Side-chain substitutions in a minibinder against Dietzia sigma-70

The target was RNA polymerase subunit sigma-70 from Dietzia.

Target sequence: MNDHSSPGPLAAALAAPVDDAVRTASSAAASEAFVQAQSLLGPRPDVESELDQWNVAVQVLAFRIEHATGVDALDSVVGLRRWGVTWETIGRAAGISRQAAHTRWGAQSRAVLDRYGTGELGGPVAADEADLIG

Starting binder sequence: PLSPAQAAPLYKRIMRRLSKEFMKKFLDENYELYRRFRAGEMSDEELEEFYEIFDRFAEENRELLSEAELEELRRIREKRR

The predicted pose of the binder on its target:
Amino acid sequence: MNDHSSPGPLAAALAAPVDDAVRTASSAAASEAFVQAQSLLGPRPDVESELDQWNVAVQVLAFRIEHATGVDALDSVVGLRRWGVTWETIGRAAGISRQAAHTRWGAQSRAVLDRYGTGELGGPVAADEADLIG
Amino acid sequence: PLSPAQAAPLYKRIMRRLSKEFMKKFLDENYELYRRFRAGEMSDEELEEFYEIFDRFAEENRELLSEAELEELRRIREKRR
Repeated sequence: MNDHSSPGPLAAALAAPVDDAVRTASSAAASEAFVQAQSLLGPRPDVESELDQWNVAVQVLAFRIEHATGVDALDSVVGLRRWGVTWETIGRAAGISRQAAHTRWGAQSRAVLDRYGTGELGGPVAADEADLIG
Repeated sequence: PLSPAQAAPLYKRIMRRLSKEFMKKFLDENYELYRRFRAGEMSDEELEEFYEIFDRFAEENRELLSEAELEELRRIREKRR
């Protein structure tokens, strides 16, 4: 019999506030992607001239893993853009075109980066548009 | 006030947004500490120590950060108290 005064567990599950749990789960997925990326990429070099390229590579690989699990990877895309990673590379890592990557994340990452007033890595909006045109 | 574990996602997020020059310097000098933090290999006590190290590093290198970045770091610190 239905009990209209006492919702069952399905109703409770559908109504539960989840923002904190989602944030926690997404953070955990990103952490594991980082661990796996380092395992696949190998030890960090101790040659200073190679560190920048390696730092980018581990972030790109972690994003590739994170995106493949289906979790929202916007924070990773923002980080890649802060490090000057092109939409072409982000697209290749995500298995989509440069244009699709920019369509999916471009406005959101631009909004985040503009908030910090950093302008910064070659002017993210102008560089992104030149990259897309070229 | 946030527990050390609750603050971790906030630090992970801001680290992806901070200037490349700042983060490169932090990684060059503190990579093993950063790795352990990112991998979730820290106890609550170790997290608290990490946040103090990171916050001090940010103050010592504030010329590498914008005012907006510094303000966001300040807000995260305030939530820990």

All structures and binding effects described here, however reasonable they look, were computed rather than measured.

The first candidate put glutamate in place of binder Arg17 and leucine in place of Ala39. Arg17, on helix 1, had formed a salt bridge with target Asp75 and touched Arg82, Val112 and Tyr116; Ala39, on helix 3, had grazed target Phe34 and Val35. The calculation strongly disfavored the pair. No reliable bound arrangement emerged, so repulsion between glutamate and Asp75 was only a possible cause.

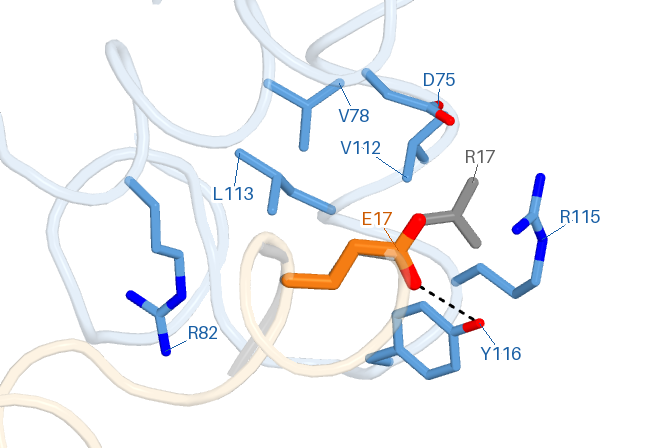
Glutamate (orange) in place of binder Arg17 (gray), with target residues including Asp75, Arg82 and Tyr116 in blue. Only one of the repeated predictions is pictured each time, with dashes for its possible hydrogen bonds; the discussion ignores those that don't recur across predictions.

Again from the starting binder, tyrosine went in place of Arg17, the partner of target Asp75, and isoleucine in place of Leu27, which had rested against target Trp83. Predicted binding was improved, and this became the working design. Tyr17 hydrogen-bonded to Asp75 and lay against target Val78, Val112 and Tyr116, while Ile27 stayed on Trp83. A ring probably suited that largely nonpolar patch, although this pair alone could not assign the credit.

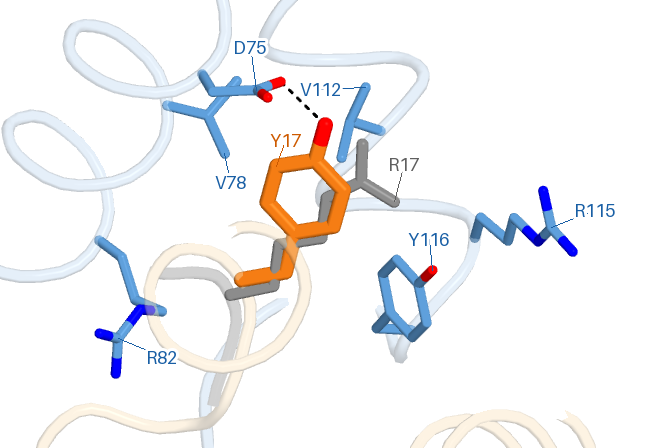
Tyrosine in place of binder Arg17, with target Asp75, Val78, Val112 and Tyr116.

Next came asparagine in place of Arg13, a helix 1 residue salt-bridged to target Asp75. The substitution was computed to be unfavorable. Asn13 still hydrogen-bonded to Asp75, but a short, neutral amide apparently could not make up for the lost charge pairing and packing.

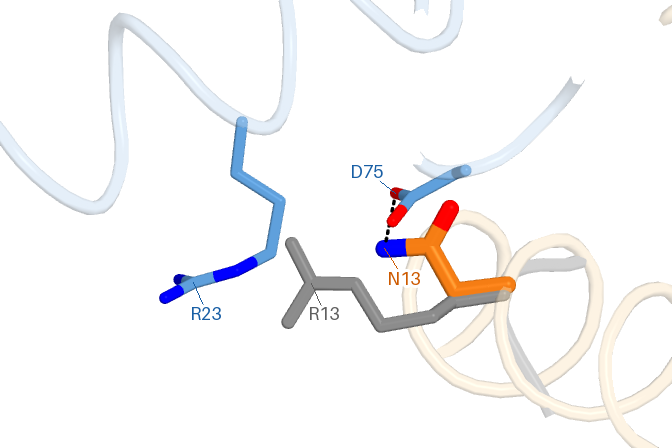
Asparagine in place of binder Arg13, with target Arg23 and Asp75.

Arginine in place of Tyr17 was combined with threonine in place of Ser19. The tyrosine had contacted target Asp75, Val78, Val112 and Tyr116, and the loop serine had brushed target Arg82. Predicted binding was reduced. Arg17 regained its salt bridge but did not engage Val78, whereas Thr19 behaved much like serine, making the missing ring the likelier cause.

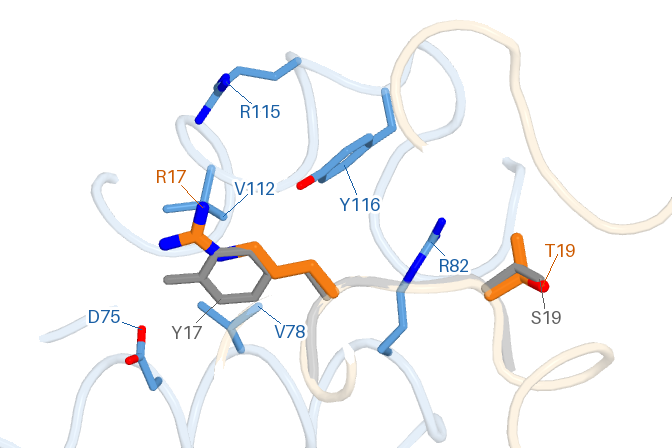
Arginine in place of binder Tyr17 and threonine in place of Ser19, with target Asp75, Val78, Arg82 and Tyr116.

Another candidate had tyrosine in place of Pro9 and alanine in place of Leu18. Pro9, on helix 1, had leaned on target Arg23 and Ser27, while Leu18, in the following loop, had scarcely reached target Arg82. Predicted binding was essentially unchanged, and neither substitution was kept. Tyr9 touched only Arg23, and Ala18 made a backbone hydrogen bond with Arg82. Gains and losses elsewhere in the interface may have balanced out.

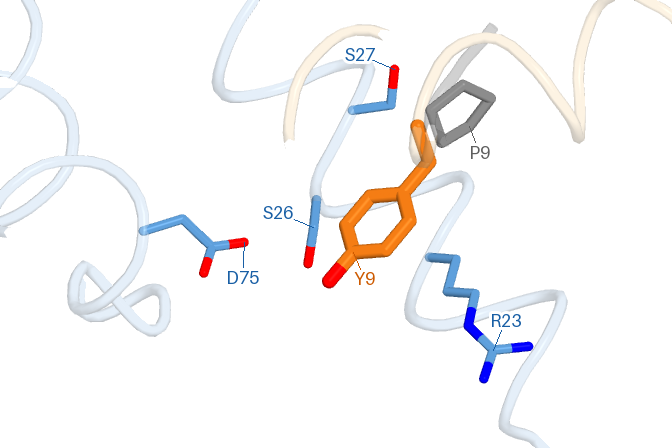
Tyrosine in place of binder Pro9, with target Arg23, Ser26, Ser27 and Asp75.

Arginine in place of Lys12, which had hydrogen-bonded to target Ser31, came with valine in place of Ala39, which had skimmed target Ser31, Phe34 and Val35. Together they were expected to reduce affinity. Arg12 bonded to target Ser27 instead, and Val39 settled against Phe34 and Val35, but binder Tyr34 and Arg35 lost their hold on target Phe34. The added bulk may have displaced useful packing.

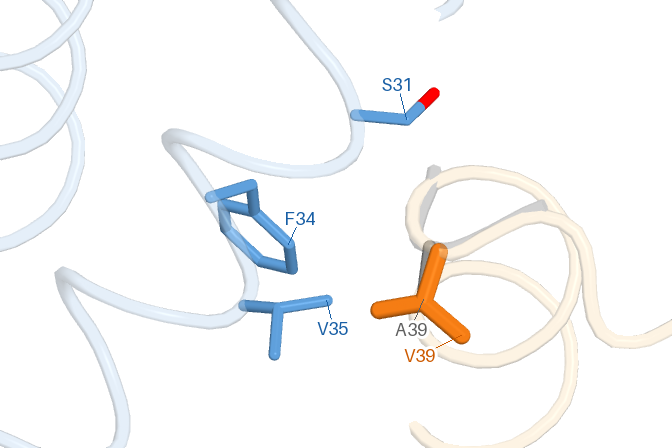
Valine in place of binder Ala39, with target Ser31, Phe34 and Val35.

On helix 2, glutamate was tried in place of Lys20, which had lain against target Trp83. Predicted binding was sharply reduced. Glu20 still touched Trp83, so the contacts alone did not explain the drop. Charge reversal was a plausible cause, since the target's acidic Asp52 and Glu120 were in the vicinity.

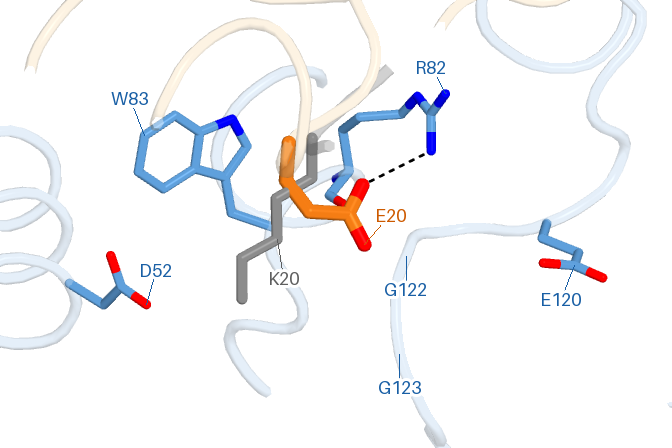
Glutamate in place of binder Lys20, with target Asp52, Arg82, Trp83 and Glu120.

Leucine in place of Ser19 was paired with asparagine in place of Glu21. Ser19 had only grazed target Arg82, and Glu21, on helix 2, had no lasting target contact. The pair was computed to be highly unfavorable. Leu19 pressed against Arg82 and Asn21 remained unengaged, while binder Ile27 and Arg35 parted from target Trp83 and Phe34, respectively. Serine often caps the start of a helix, so disturbing that junction might have shifted the binder.

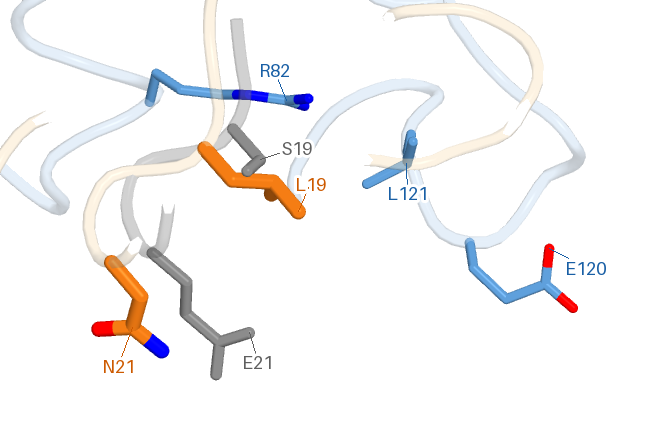
Leucine in place of binder Ser19 and asparagine in place of Glu21, with target Arg82, Glu120 and Leu121.

Alanine in place of Leu18 was then combined with tryptophan in place of Tyr31. Leu18 had made marginal contact with target Arg82; Tyr31, on helix 3, had hydrogen-bonded to target Gln38 and rested on Arg44 and Trp54. The calculation favored this candidate, and both substitutions entered the working design. Ala18 formed a backbone hydrogen bond with Arg82, and Trp31 kept the packing without the Gln38 bond. A broader ring, a less crowded loop or both could have been responsible.

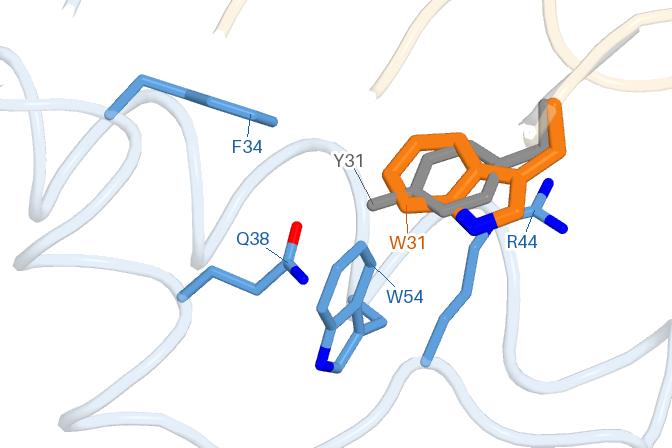
Tryptophan in place of binder Tyr31, with target Phe34, Gln38, Arg44 and Trp54.

Arginine in place of Tyr17 was next tested alone, removing the ring from among target Asp75, Val78, Val112 and Tyr116. It was disfavored by the calculation. Arginine formed a salt bridge with Asp75 and a hydrogen bond with Tyr116, yet again missed Val78. This isolated comparison suggested that filling the nonpolar patch was worth more than the added polar contacts.

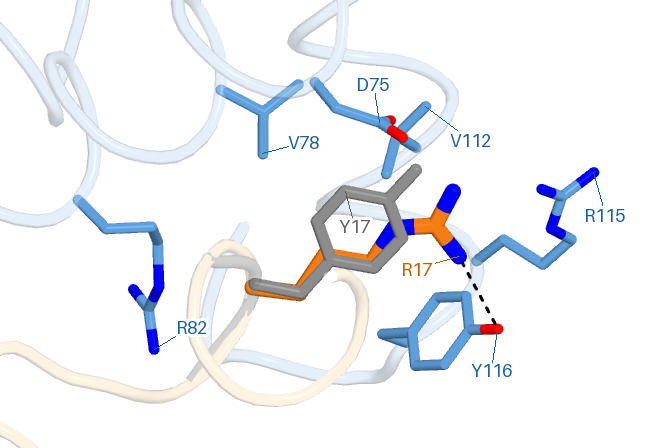
Arginine in place of binder Tyr17, with target Asp75, Val78, Val112 and Tyr116.

One position earlier, asparagine went in place of Arg16, which had stretched across target Asp75, Ser76 and Gly79 and hydrogen-bonded to Ser76. The substitution was expected to enhance affinity and joined the working design. Asn16 touched only Asp75, so its own contacts did not explain the gain. Binder Lys12 picked up a hydrogen bond to the backbone of target Ser27, and thinning the positive charge along helix 1 may also have helped.

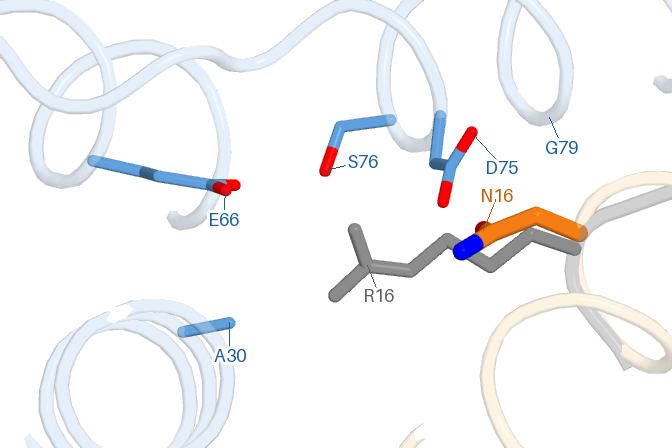
Asparagine in place of binder Arg16, with target Asp75, Ser76 and Gly79.

Alanine in place of Glu63 altered a helix 4 residue that had just reached target Leu121. Predicted binding was about the same, and the working design kept glutamate. Ala63 had no persistent target contact, consistent with a peripheral position.

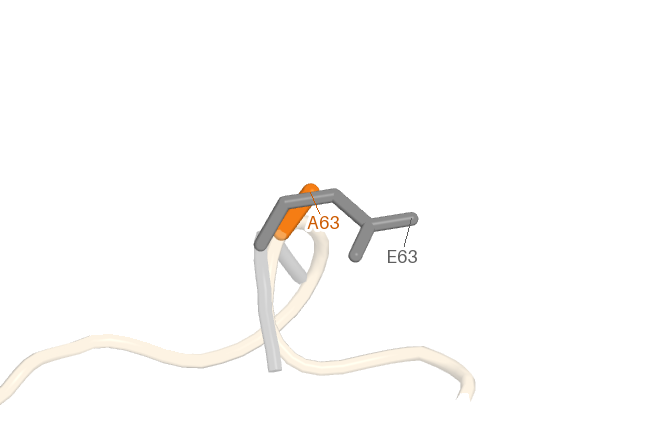
Alanine in place of binder Glu63, with no target residue near enough to be drawn.

Isoleucine was tried in place of Lys20, which in the current working design both touched target Trp83 and formed a salt bridge with Asp52. The calculation heavily disfavored it. Ile20 preserved the Trp83 contact but could not pair with Asp52. Taken with the glutamate result, this suggested that the position needed lysine's positive charge as well as its hydrocarbon stem.

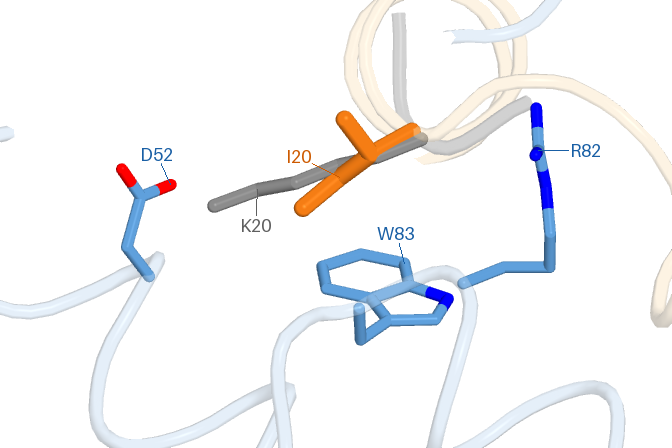
Isoleucine in place of binder Lys20, with target Asp52, Arg82 and Trp83.

Histidine in place of Ser66 accompanied tryptophan in place of Glu72. The loop serine had hydrogen-bonded to the backbone of target Tyr116, and Glu72, on helix 5, had sat against that same residue. The pair was computed to be roughly neutral and was not retained. His66 traded the hydrogen bond for contact with target Thr118, while Trp72 stayed on Tyr116. This region seemed to tolerate larger side chains without rewarding them.

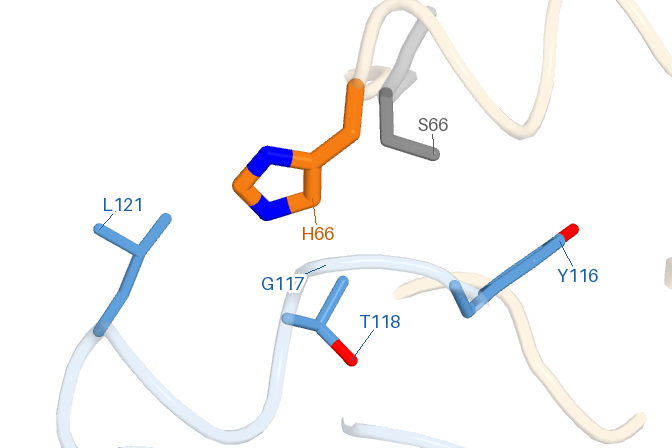
Histidine in place of binder Ser66, with target Tyr116, Gly117, Thr118 and Leu121.

On helix 3, glutamate went in place of Tyr34 and serine in place of Arg38. Tyr34 had lightly touched target Gln59, whereas Arg38 had hydrogen-bonded to it, covered target Phe34 and made a backbone hydrogen bond with target Ser31. Predicted binding was greatly reduced. The complex could not be modelled with confidence, leaving no new contacts to interpret. Losing arginine's reach was one possible cause, and exchanging a ring for an acid was another.

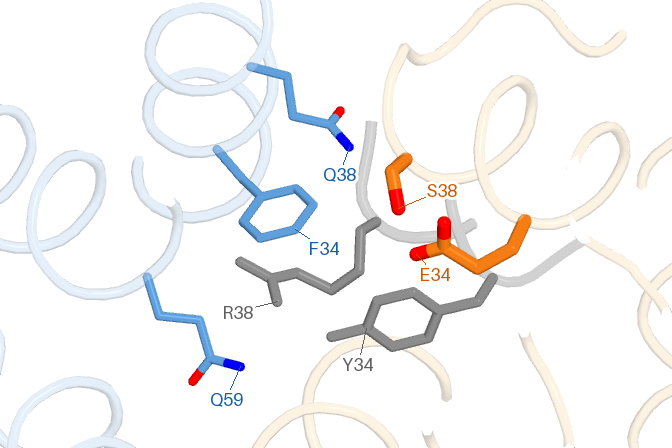
Serine in place of binder Arg38 and glutamate in place of Tyr34, with target Phe34, Gln38 and Gln59.

Glutamine in place of Pro9 was combined with histidine in place of Arg38. Proline had contacted target Arg23 and Ser27, and arginine had engaged target Ser31, Phe34 and Gln59. This candidate was expected to reduce affinity. Gln9 kept only Arg23, and His38 held Ser31 and Phe34 but lost Gln59. Because tyrosine at position 9 had also given up Ser27 in a neutral candidate, the missing Gln59 bond seemed the better explanation, though it was not isolated.

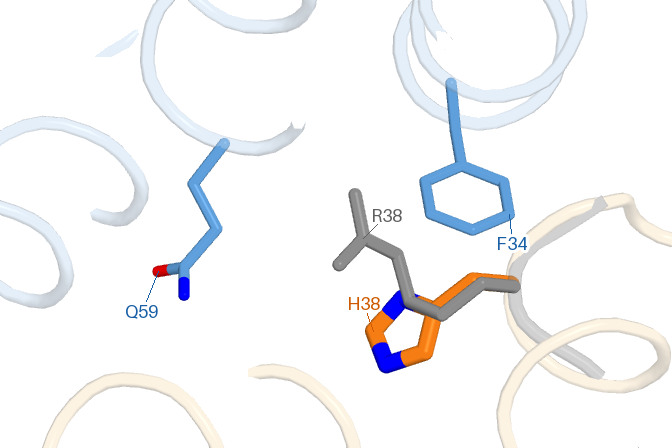
Histidine in place of binder Arg38, with target Phe34 and Gln59.

Methionine in place of Asn16, which had touched target Asp75, came with tyrosine in place of Trp31, which had rested on target Arg44 and Trp54. Predicted binding was largely unchanged, so the working design stood. Met16 reached target Gly79 as well as Asp75, and Tyr31 recovered its hydrogen bond to target Gln38 while keeping the packing. Either both substitutions were tolerated or their effects cancelled.

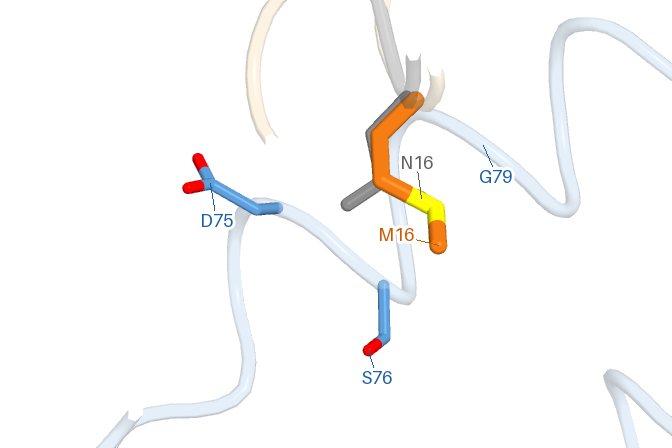
Methionine in place of binder Asn16, with target Asp75, Ser76 and Gly79.

Phenylalanine in place of Tyr17 removed the hydroxyl from a residue that had hydrogen-bonded to target Asp75 and nestled among Val78, Val112 and Tyr116. The calculation showed no clear preference, and tyrosine stayed. Phe17 kept the packing and a backbone hydrogen bond with target Arg82, implying that the ring mattered more than the bond to Asp75.

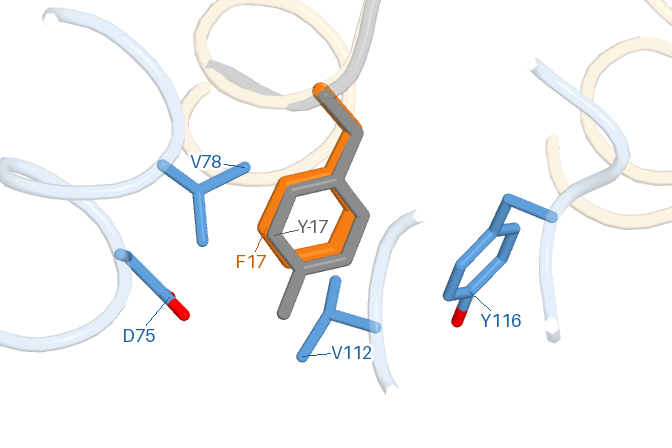
Phenylalanine in place of binder Tyr17, with target Asp75, Val78, Val112 and Tyr116.

The best design overall carried asparagine in place of Arg16, tyrosine in place of Arg17, alanine in place of Leu18, isoleucine in place of Leu27 and tryptophan in place of Tyr31. Its predicted binding was greatly improved over the start, and its interface was modelled with confidence.

Final binder sequence: PLSPAQAAPLYKRIMNYASKEFMKKFIDENWELYRRFRAGEMSDEELEEFYEIFDRFAEENRELLSEAELEELRRIREKRR

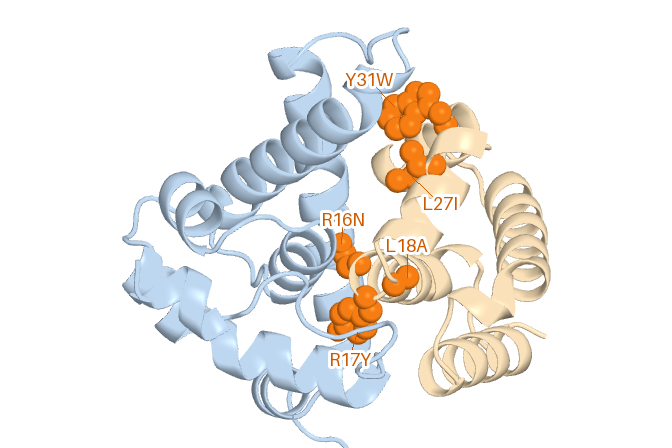
The whole final complex, with the target in pale blue, the binder in pale orange and the side chains that differ from the start as orange spheres.

For this target, the predictions favored an aromatic ring at binder position 17, set against target Val78, Val112 and Tyr116. Tyrosine and phenylalanine served about equally, and arginine did less well despite its salt bridge. Positive charge was preferred at binder Arg13, facing target Asp75, and especially at Lys20, facing target Asp52 and Trp83. At binder position 16, however, neutral asparagine was favored over arginine.

With less certainty, since the evidence came from paired substitutions, the predictions favored keeping binder Arg38 against target Phe34 and Gln59, and combining alanine at position 18 with tryptophan at position 31, the latter beside target Arg44 and Trp54. Isoleucine at position 27 was carried along without a test of its own.

The calculations argued most directly against an acidic or purely hydrophobic replacement for binder Lys20. They also strongly disfavored the binder pairs Glu17 with Leu39, Leu19 with Asn21, and Glu34 with Ser38, and less severely Arg12 with Val39. Extra bulk at binder positions 66 and 72 brought no predicted benefit.